# Editing a minibinder against a Streptomyces DUF35 protein

The target was a DUF35 domain-containing protein from Streptomyces.

Target sequence: MGSGNTWWAGPSGKTEGREALLRMMRRGGEHAEPALVVCRWCGADEFEVVARECFCVGCCLPLGVPNGWEDGFPGQFPWRLEPTAAPLPPATPGPRIRREEVCWCPGGHGVFETAVAYALEDGRVRGLTVGLRCPEDGTMHLYIDDARVVPVPS

Starting binder sequence: GVKIIKNPNPEFEGKYKVFIDEKKKEIKVKTEEDVKAKIYLLSEKDNIVKYKIILEDKKGNREFIKIEI

Co-folded model of the target and the binder:
Amino acid sequence: MGSGNTWWAGPSGKTEGREALLRMMRRGGEHAEPALVVCRWCGADEFEVVARECFCVGCCLPLGVPNGWEDGFPGQFPWRLEPTAAPLPPATPGPRIRREEVCWCPGGHGVFETAVAYALEDGRVRGLTVGLRCPEDGTMHLYIDDARVVPVPS
Amino acid sequence: GVKIIKNPNPEFEGKYKVFIDEKKKEIKVKTEEDVKAKIYLLSEKDNIVKYKIILEDKKGNREFIKIEI
Repeated sequence: MGSGNTWWAGPSGKTEGREALLRMMRRGGEHAEPALVVCRWCGADEFEVVARECFCVGCCLPLGVPNGWEDGFPGQFPWRLEPTAAPLPPATPGPRIRREEVCWCPGGHGVFETAVAYALEDGRVRGLTVGLRCPEDGTMHLYIDDARVVPVPS
Repeated sequence: GVKIIKNPNPEFEGKYKVFIDEKKKEIKVKTEEDVKAKIYLLSEKDNIVKYKIILEDKKGNREFIKIEI
């Protein structure tokens, strides 16, 4: 079950590659049609991907989800559906530089065109799928595969 | 040079400081005890190093910074 971090080859041409990304994301059933994402604040169409979030290359804000305070991708403002579990440790000289959780394509590129598809339940987003395409080499990845969107406990 | 992209959040004013070493292309972040910082290395290529900083407080407010050196 599940391939985890599979990357697929795709067309290197921009139009063909974007169509291939959208085809990869079509799931049938309850999902709305997948769509390419453009940052609504600055118009950039490429994202850096870290820790299950997609950040606009132009304004560095995270990609939001419509009516999304019930998901793991809060809108383009800092907000979470799930509580943060642990308090911060005491102050230290500085946190480590991390490489884990940063998404890079197999060719070593970290900037992606992004498409999203939502699963709706009673008009509300309950599932999220996120697909990535490296514009440098056309490789594609199903980064988030129908993740459940849940409310933050009160 | 150094390029900094951020979207300032008033909740974090005075709560952290970023130190940049241009020669080594390195950064450090110091925060007050109630602010968590995570620093990610986004890339090291073409003689440019890119970092992403995500700051979070106890209320779940966040601030996002990108630094290119």

Every structure and outcome here reflects a computer prediction of the interface, not a laboratory measurement.

## Y40->Q + R62->Y

Y40->Q + R62->Y left the binder far weaker in the prediction. Binder Y40, on strand 4, had rested against target V50, R98, E101 and V102 and hydrogen-bonded to E101, while binder R62, on strand 6, had formed a salt bridge with target E53. The candidate could not be placed reliably on the target. With an aromatic ring and a charge removed together, neither edit could be blamed alone.

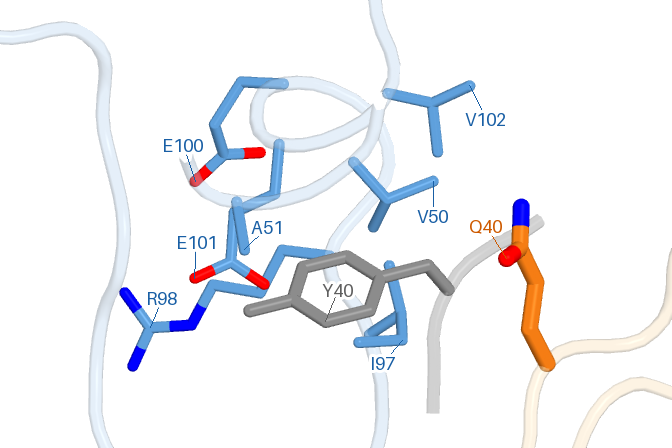
Y40->Q near target V50, R98, E101 and V102, with the old side chain in gray, the new one in orange and target residues in blue. Throughout, dashed lines are the polar contacts of just the one model drawn; the discussion ignores those that don't recur across predictions.

## R62->E

When R62->E was introduced into the starting design, predicted binding declined. The salt bridge with target E53 disappeared, and the glutamate found no lasting partner, plausibly because like charges repel. Binder I39 also lost its packing against target P95, as did binder K66 against target E48.

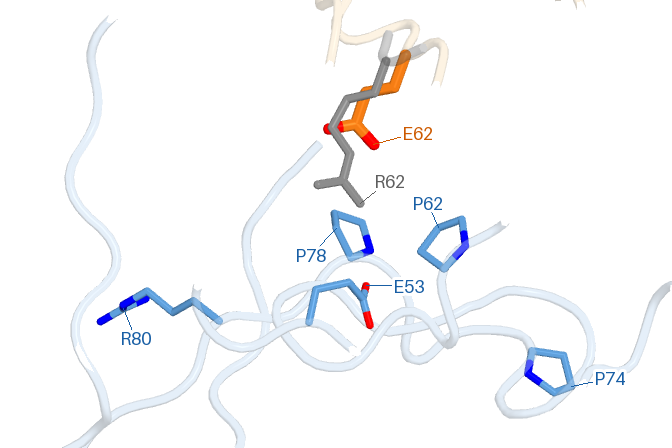
R62->E near target E53, P62 and R80.

## K38->P

K38->P was a strongly affinity-reducing change in the modelled complex. Binder K38 had leaned on target R98, and the proline candidate had no dependable pose. Proline restricts the backbone and lacks an amide hydrogen, so it may have distorted strand 4 just where binder I39 and L41 hydrogen-bonded to the backbone of target R98.

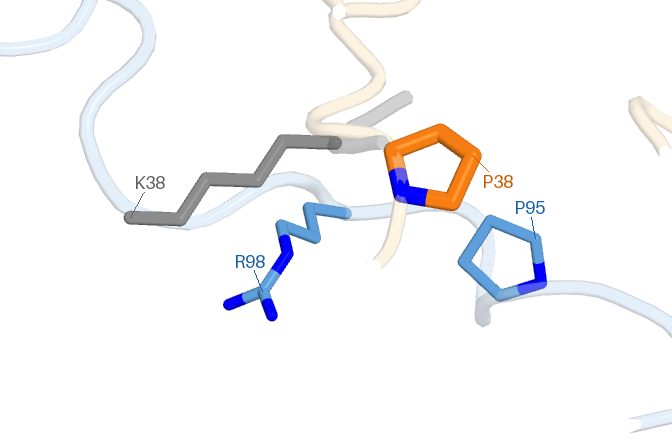
K38->P, laid onto the earlier design's pose, with target P95 and R98.

## R62->F

With R62->F, the binder was expected to hold the target less avidly. The phenylalanine gave up the salt bridge to target E53 and made no consistent contact in return. Since both an acid and a neutral ring fell short, arginine's positive charge was probably what suited this spot.

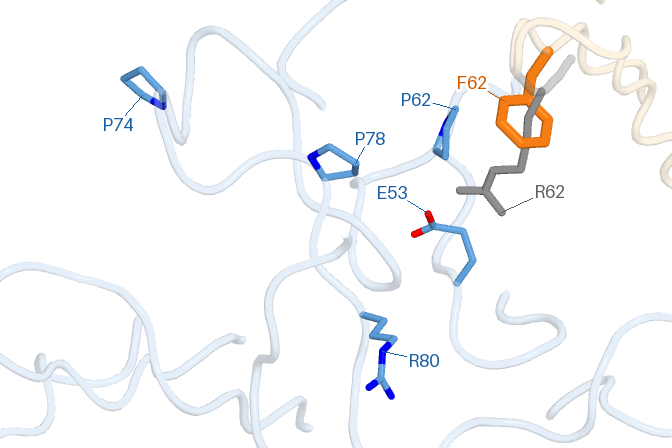
R62->F near target E53, P62 and P78.

## S43->H

S43->H made for a stronger predicted binder and became the best design so far. Neither serine nor histidine touched the target consistently from this position on strand 4, so the contacts did not explain the gain.

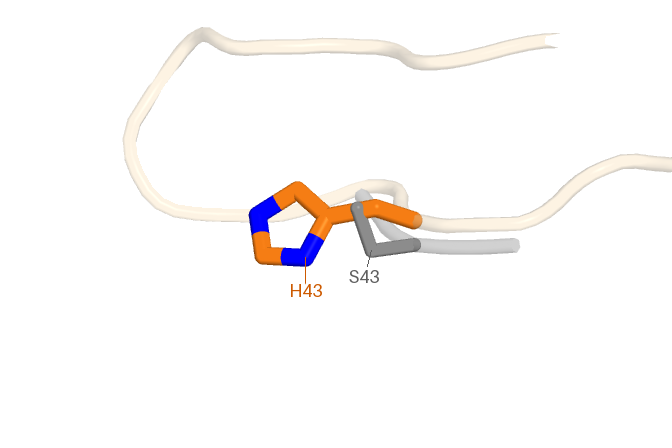
S43->H, with no target residue close enough to be drawn.

## K52->L

When K52->L was introduced into the best design so far, computed binding held steady, and the edit was not kept. Binder K52, on strand 5, had packed against target F55 and hydrogen-bonded to the backbone of target C60. Leucine lost that bond but touched both target F55 and V50, while binder I5 lost contact with C60. The added nonpolar packing may have offset those losses.

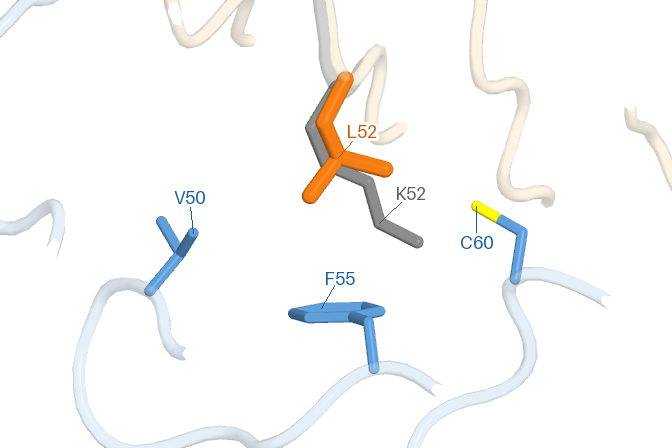
K52->L with target V50, F55 and C60.

## F64->M

F64->M sharply reduced predicted affinity and was set aside. On strand 6, the methionine touched target F55 and P62 just as phenylalanine had, so the contacts alone did not account for the drop. A flat, rigid ring may fit against these two cyclic side chains better than a flexible chain does.

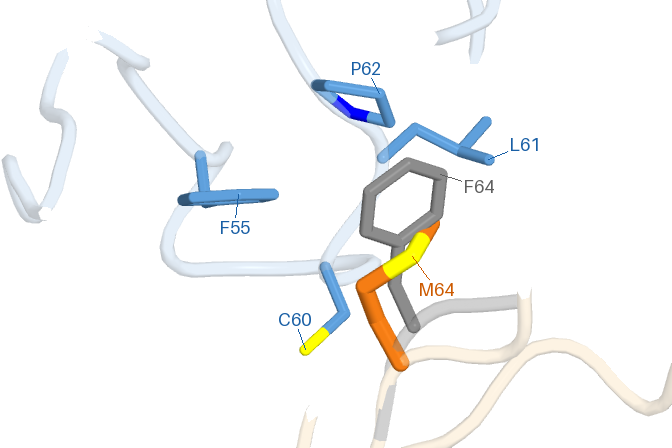
F64->M with target F55, L61 and P62.

## F64->Y

With F64->Y, the binder was predicted to bind less avidly, though the loss was smaller than with methionine. Tyrosine still met target F55 and P62, but binder I54 lost its contact with F55. The ring probably preserved part of the fit, while the added hydroxyl may have crowded this nonpolar patch.

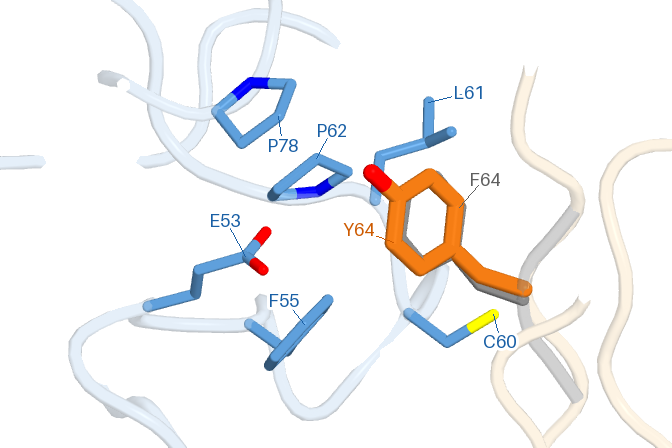
F64->Y with target E53, F55 and P62.

## I5->S + N7->I

I5->S + N7->I gave a weaker binder in the model and was dropped. Binder I5, on strand 1, had covered target C59 and C60, whereas serine only grazed C60. In the following loop, binder N7 had touched target L61 and hydrogen-bonded to the backbone of C59; isoleucine touched both but could not form the bond. Binder K38 also lost contact with target L88. Either edit could have caused the decline.

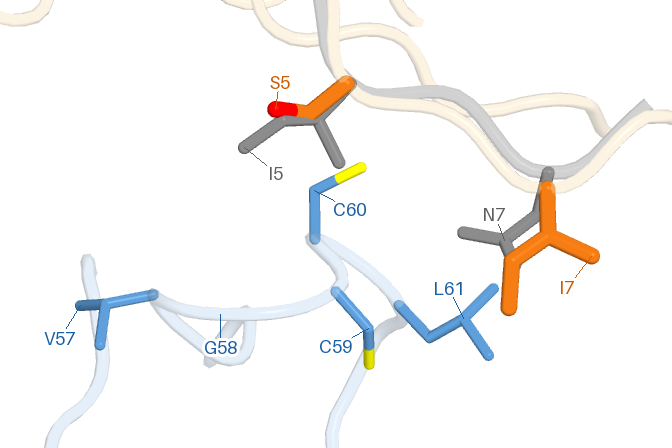
I5->S + N7->I with target C59, C60 and L61.

## E44->T

When E44->T was made, predicted binding fell. Binder E44, on strand 4, had formed a salt bridge with target R99, and the shorter, uncharged threonine found no regular partner. Elsewhere, packing on target C60 passed from binder I5 to binder K52. The lost charge pair was the simplest explanation, and glutamate stayed.

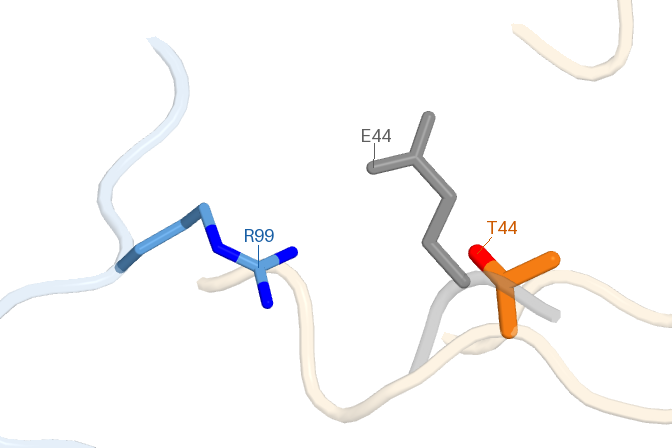
E44->T with target R99.

## L41->Y

L41->Y was an affinity-enhancing change in the computed complex and joined S43->H in the best design so far. Tyrosine kept the backbone hydrogen bond to target R98 and the packing against R99, and it also reached target W104. Binder H43 now hydrogen-bonded to target E48 and packed against E48 and V111, although binder K38 lost contact with target L88. The larger aromatic side chain may have settled this part of strand 4 against the target, helping the nearby histidine engage.

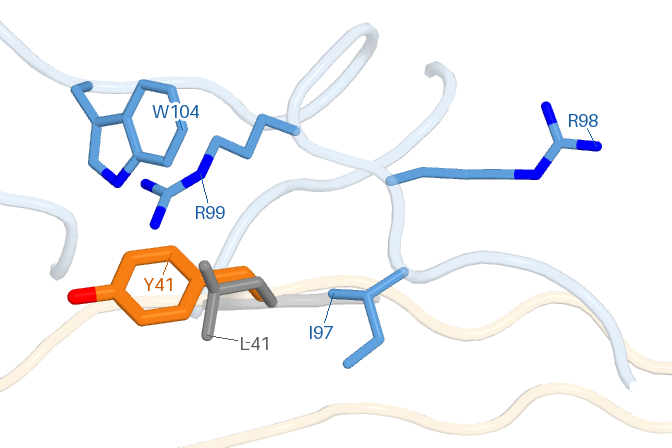
L41->Y with target R98, R99 and W104.

## K38->S

With K38->S, the binder was expected to bind about as before, and the edit was not adopted. Serine lost lysine's contact with target R98 at no evident cost. That suggested the earlier proline had done its damage through the backbone, rather than by removing the lysine side chain.

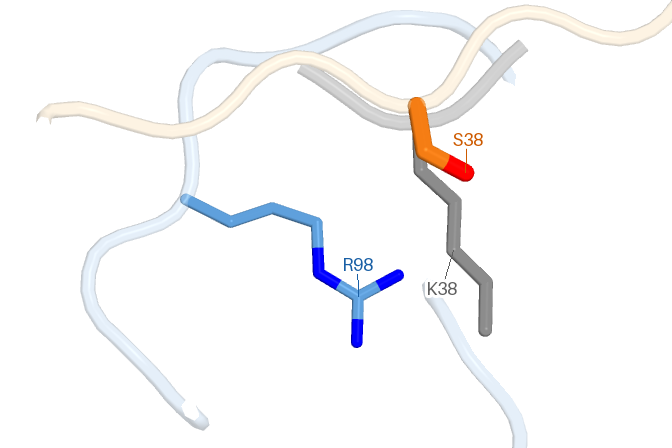
K38->S with target R98.

## L42->V

L42->V left the binder much weaker by prediction, with no reliable placement on the target. Binder L42 had packed against target E48 and made a backbone hydrogen bond to target W104. Valine is also nonpolar, but it is shorter and branches next to the backbone, so it may have failed to fill the space or hold the strand in position.

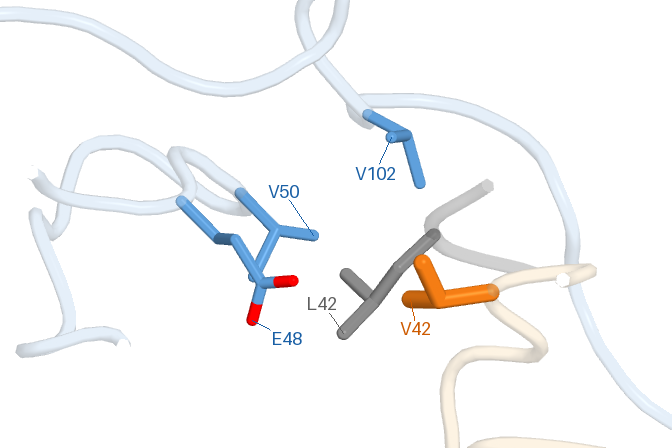
L42->V with target E48, V50 and V102.

## K58->Y

When K58->Y was introduced, modelled binding stayed about the same, and lysine was retained. Neither side chain made lasting contact with the target from this binder loop, so the new ring apparently had little to contribute.

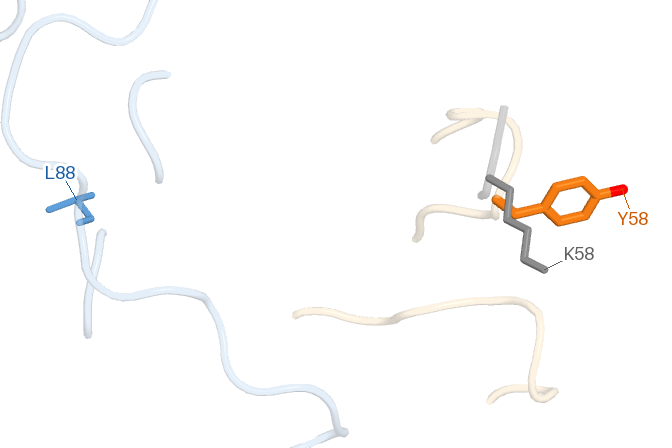
K58->Y with target L88.

## Y40->E

Y40->E greatly reduced computed affinity, and the candidate had no trustworthy pose. The edit removed the binder ring that lay against target V50, R98 and V102, and replaced a hydrogen-bond donor to target E101 with a potentially repelling acid. This single edit pointed to Y40 as an anchor, consistent with the first candidate, which had also lost it.

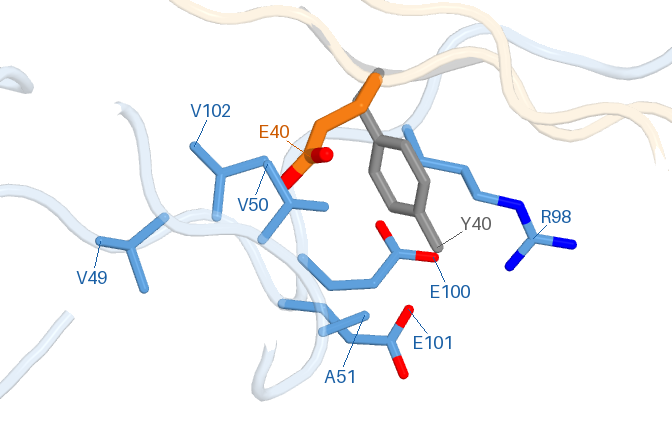
Y40->E, laid onto the earlier design's pose, with target V50, R98, E101 and V102.

## K38->E

With K38->E, the binder was predicted to bind less avidly, so the edit was discarded. Where lysine had simply touched target R98, glutamate formed a salt bridge with it. The contacts did not explain the decline, a reminder that an attractive new charge pair need not improve the whole interface.

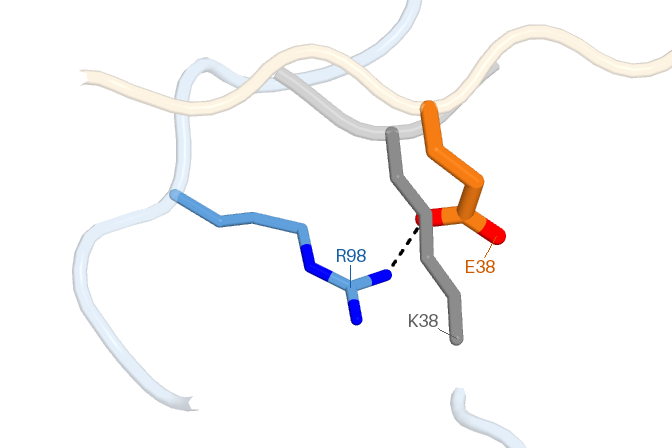
K38->E with target R98.

## N9->Y + Y41->F

N9->Y + Y41->F produced a weaker predicted binder and was not carried forward. Binder N9, in a loop, had no regular target contact, whereas tyrosine reached target Q76. Nearby, binder P8 gained contact with target L61, but binder N7 lost its hydrogen bond to the backbone of target C59. Binder F41 kept tyrosine's contacts with target R98, R99 and W104. Either the altered loop or the missing hydroxyl at position 41 could have been responsible.

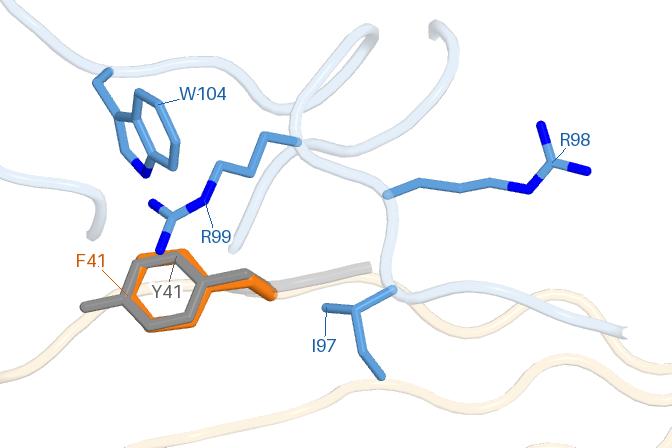
Y41->F with target R98, R99 and W104.

## H43->R

When H43->R was introduced, predicted binding weakened and the pose shifted. Binder H43 had hydrogen-bonded to target E48 and nestled against E48, G110 and V111; arginine lay against target W104 instead. Binder Y41 lost its packing on W104, and binder L42 lost both its E48 contact and its backbone bond to W104. New contacts, binder L42 with target V102 and a salt bridge from binder K50 to target E48, did not compensate. Arginine was probably too long for the site, and histidine stayed.

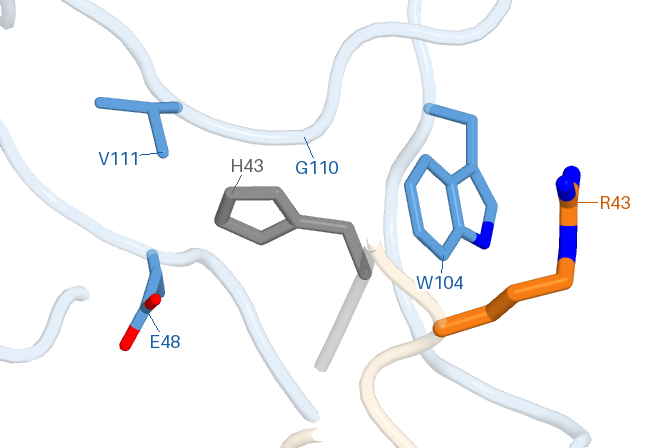
H43->R with target E48, W104, G110 and V111.

## N9->Q + K52->L

N9->Q + K52->L enhanced modelled affinity, and both edits were kept. Binder Q9, like the asparagine before it, made no consistent target contact. Binder L52 still packed against target F55 but lacked lysine's hydrogen bond to the backbone of C60, and binder I5 lost contact with C60. These contacts did not explain the improvement. K52->L alone had been neutral, but that was before L41->Y, so the credit could not be given to either edit.

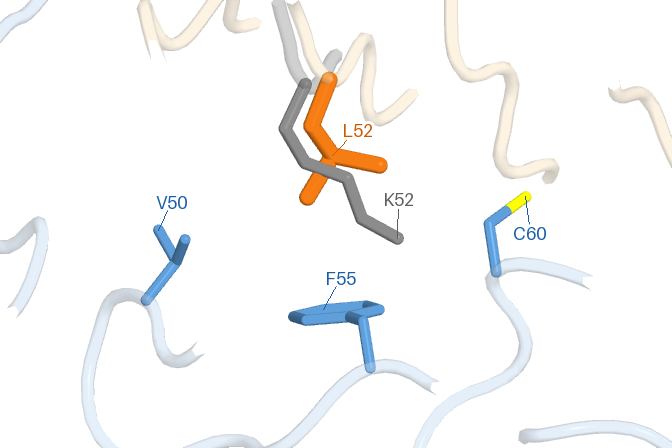
K52->L with target V50, F55 and C60.

## The resulting design

The best design overall carried N9->Q + L41->Y + S43->H + K52->L. It was predicted to bind far better than the starting design, with a confidently modelled interface.

Final binder sequence: GVKIIKNPQPEFEGKYKVFIDEKKKEIKVKTEEDVKAKIYYLHEKDNIVKYLIILEDKKGNREFIKIEI

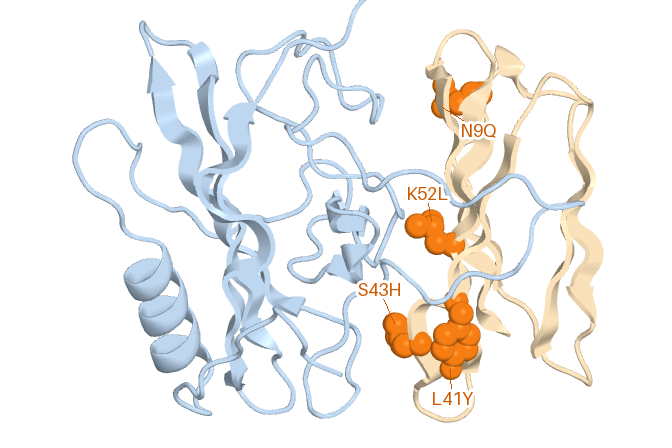
The whole final complex, with the target in pale blue, the binder in pale orange and the side chains that differ from the start as orange spheres.

## What this target wants from a binder

The predictions favored an intact binder strand 4, with positions 39 and 41 hydrogen-bonded to the backbone of target R98. Along it, they preferred tyrosine at 40 against target V50, E101 and V102, tyrosine at 41 reaching target W104, leucine at 42, and histidine at 43 beside target E48, G110 and V111. Glutamate outperformed threonine at 44, although its salt bridge to target R99 was not seen in the final model, where binder K45 paired with target E136.

On strand 6, the predictions favored phenylalanine at 64 against target F55 and P62, and arginine at 62 opposite target E53. Binder I5 and N7 were best left in place beside target C59 and L61. Position 52 accepted lysine or leucine, 38 tolerated serine, and 58 tolerated tyrosine.

The largest predicted losses from single edits came from proline at 38, glutamate at 40, valine at 42 and methionine at 64. Glutamate at 38 or 62, phenylalanine at 62, arginine at 43 and tyrosine at 64 were also disfavored. At the tightly fitted positions, the predictions favored keeping a side chain's shape as well as its general chemistry.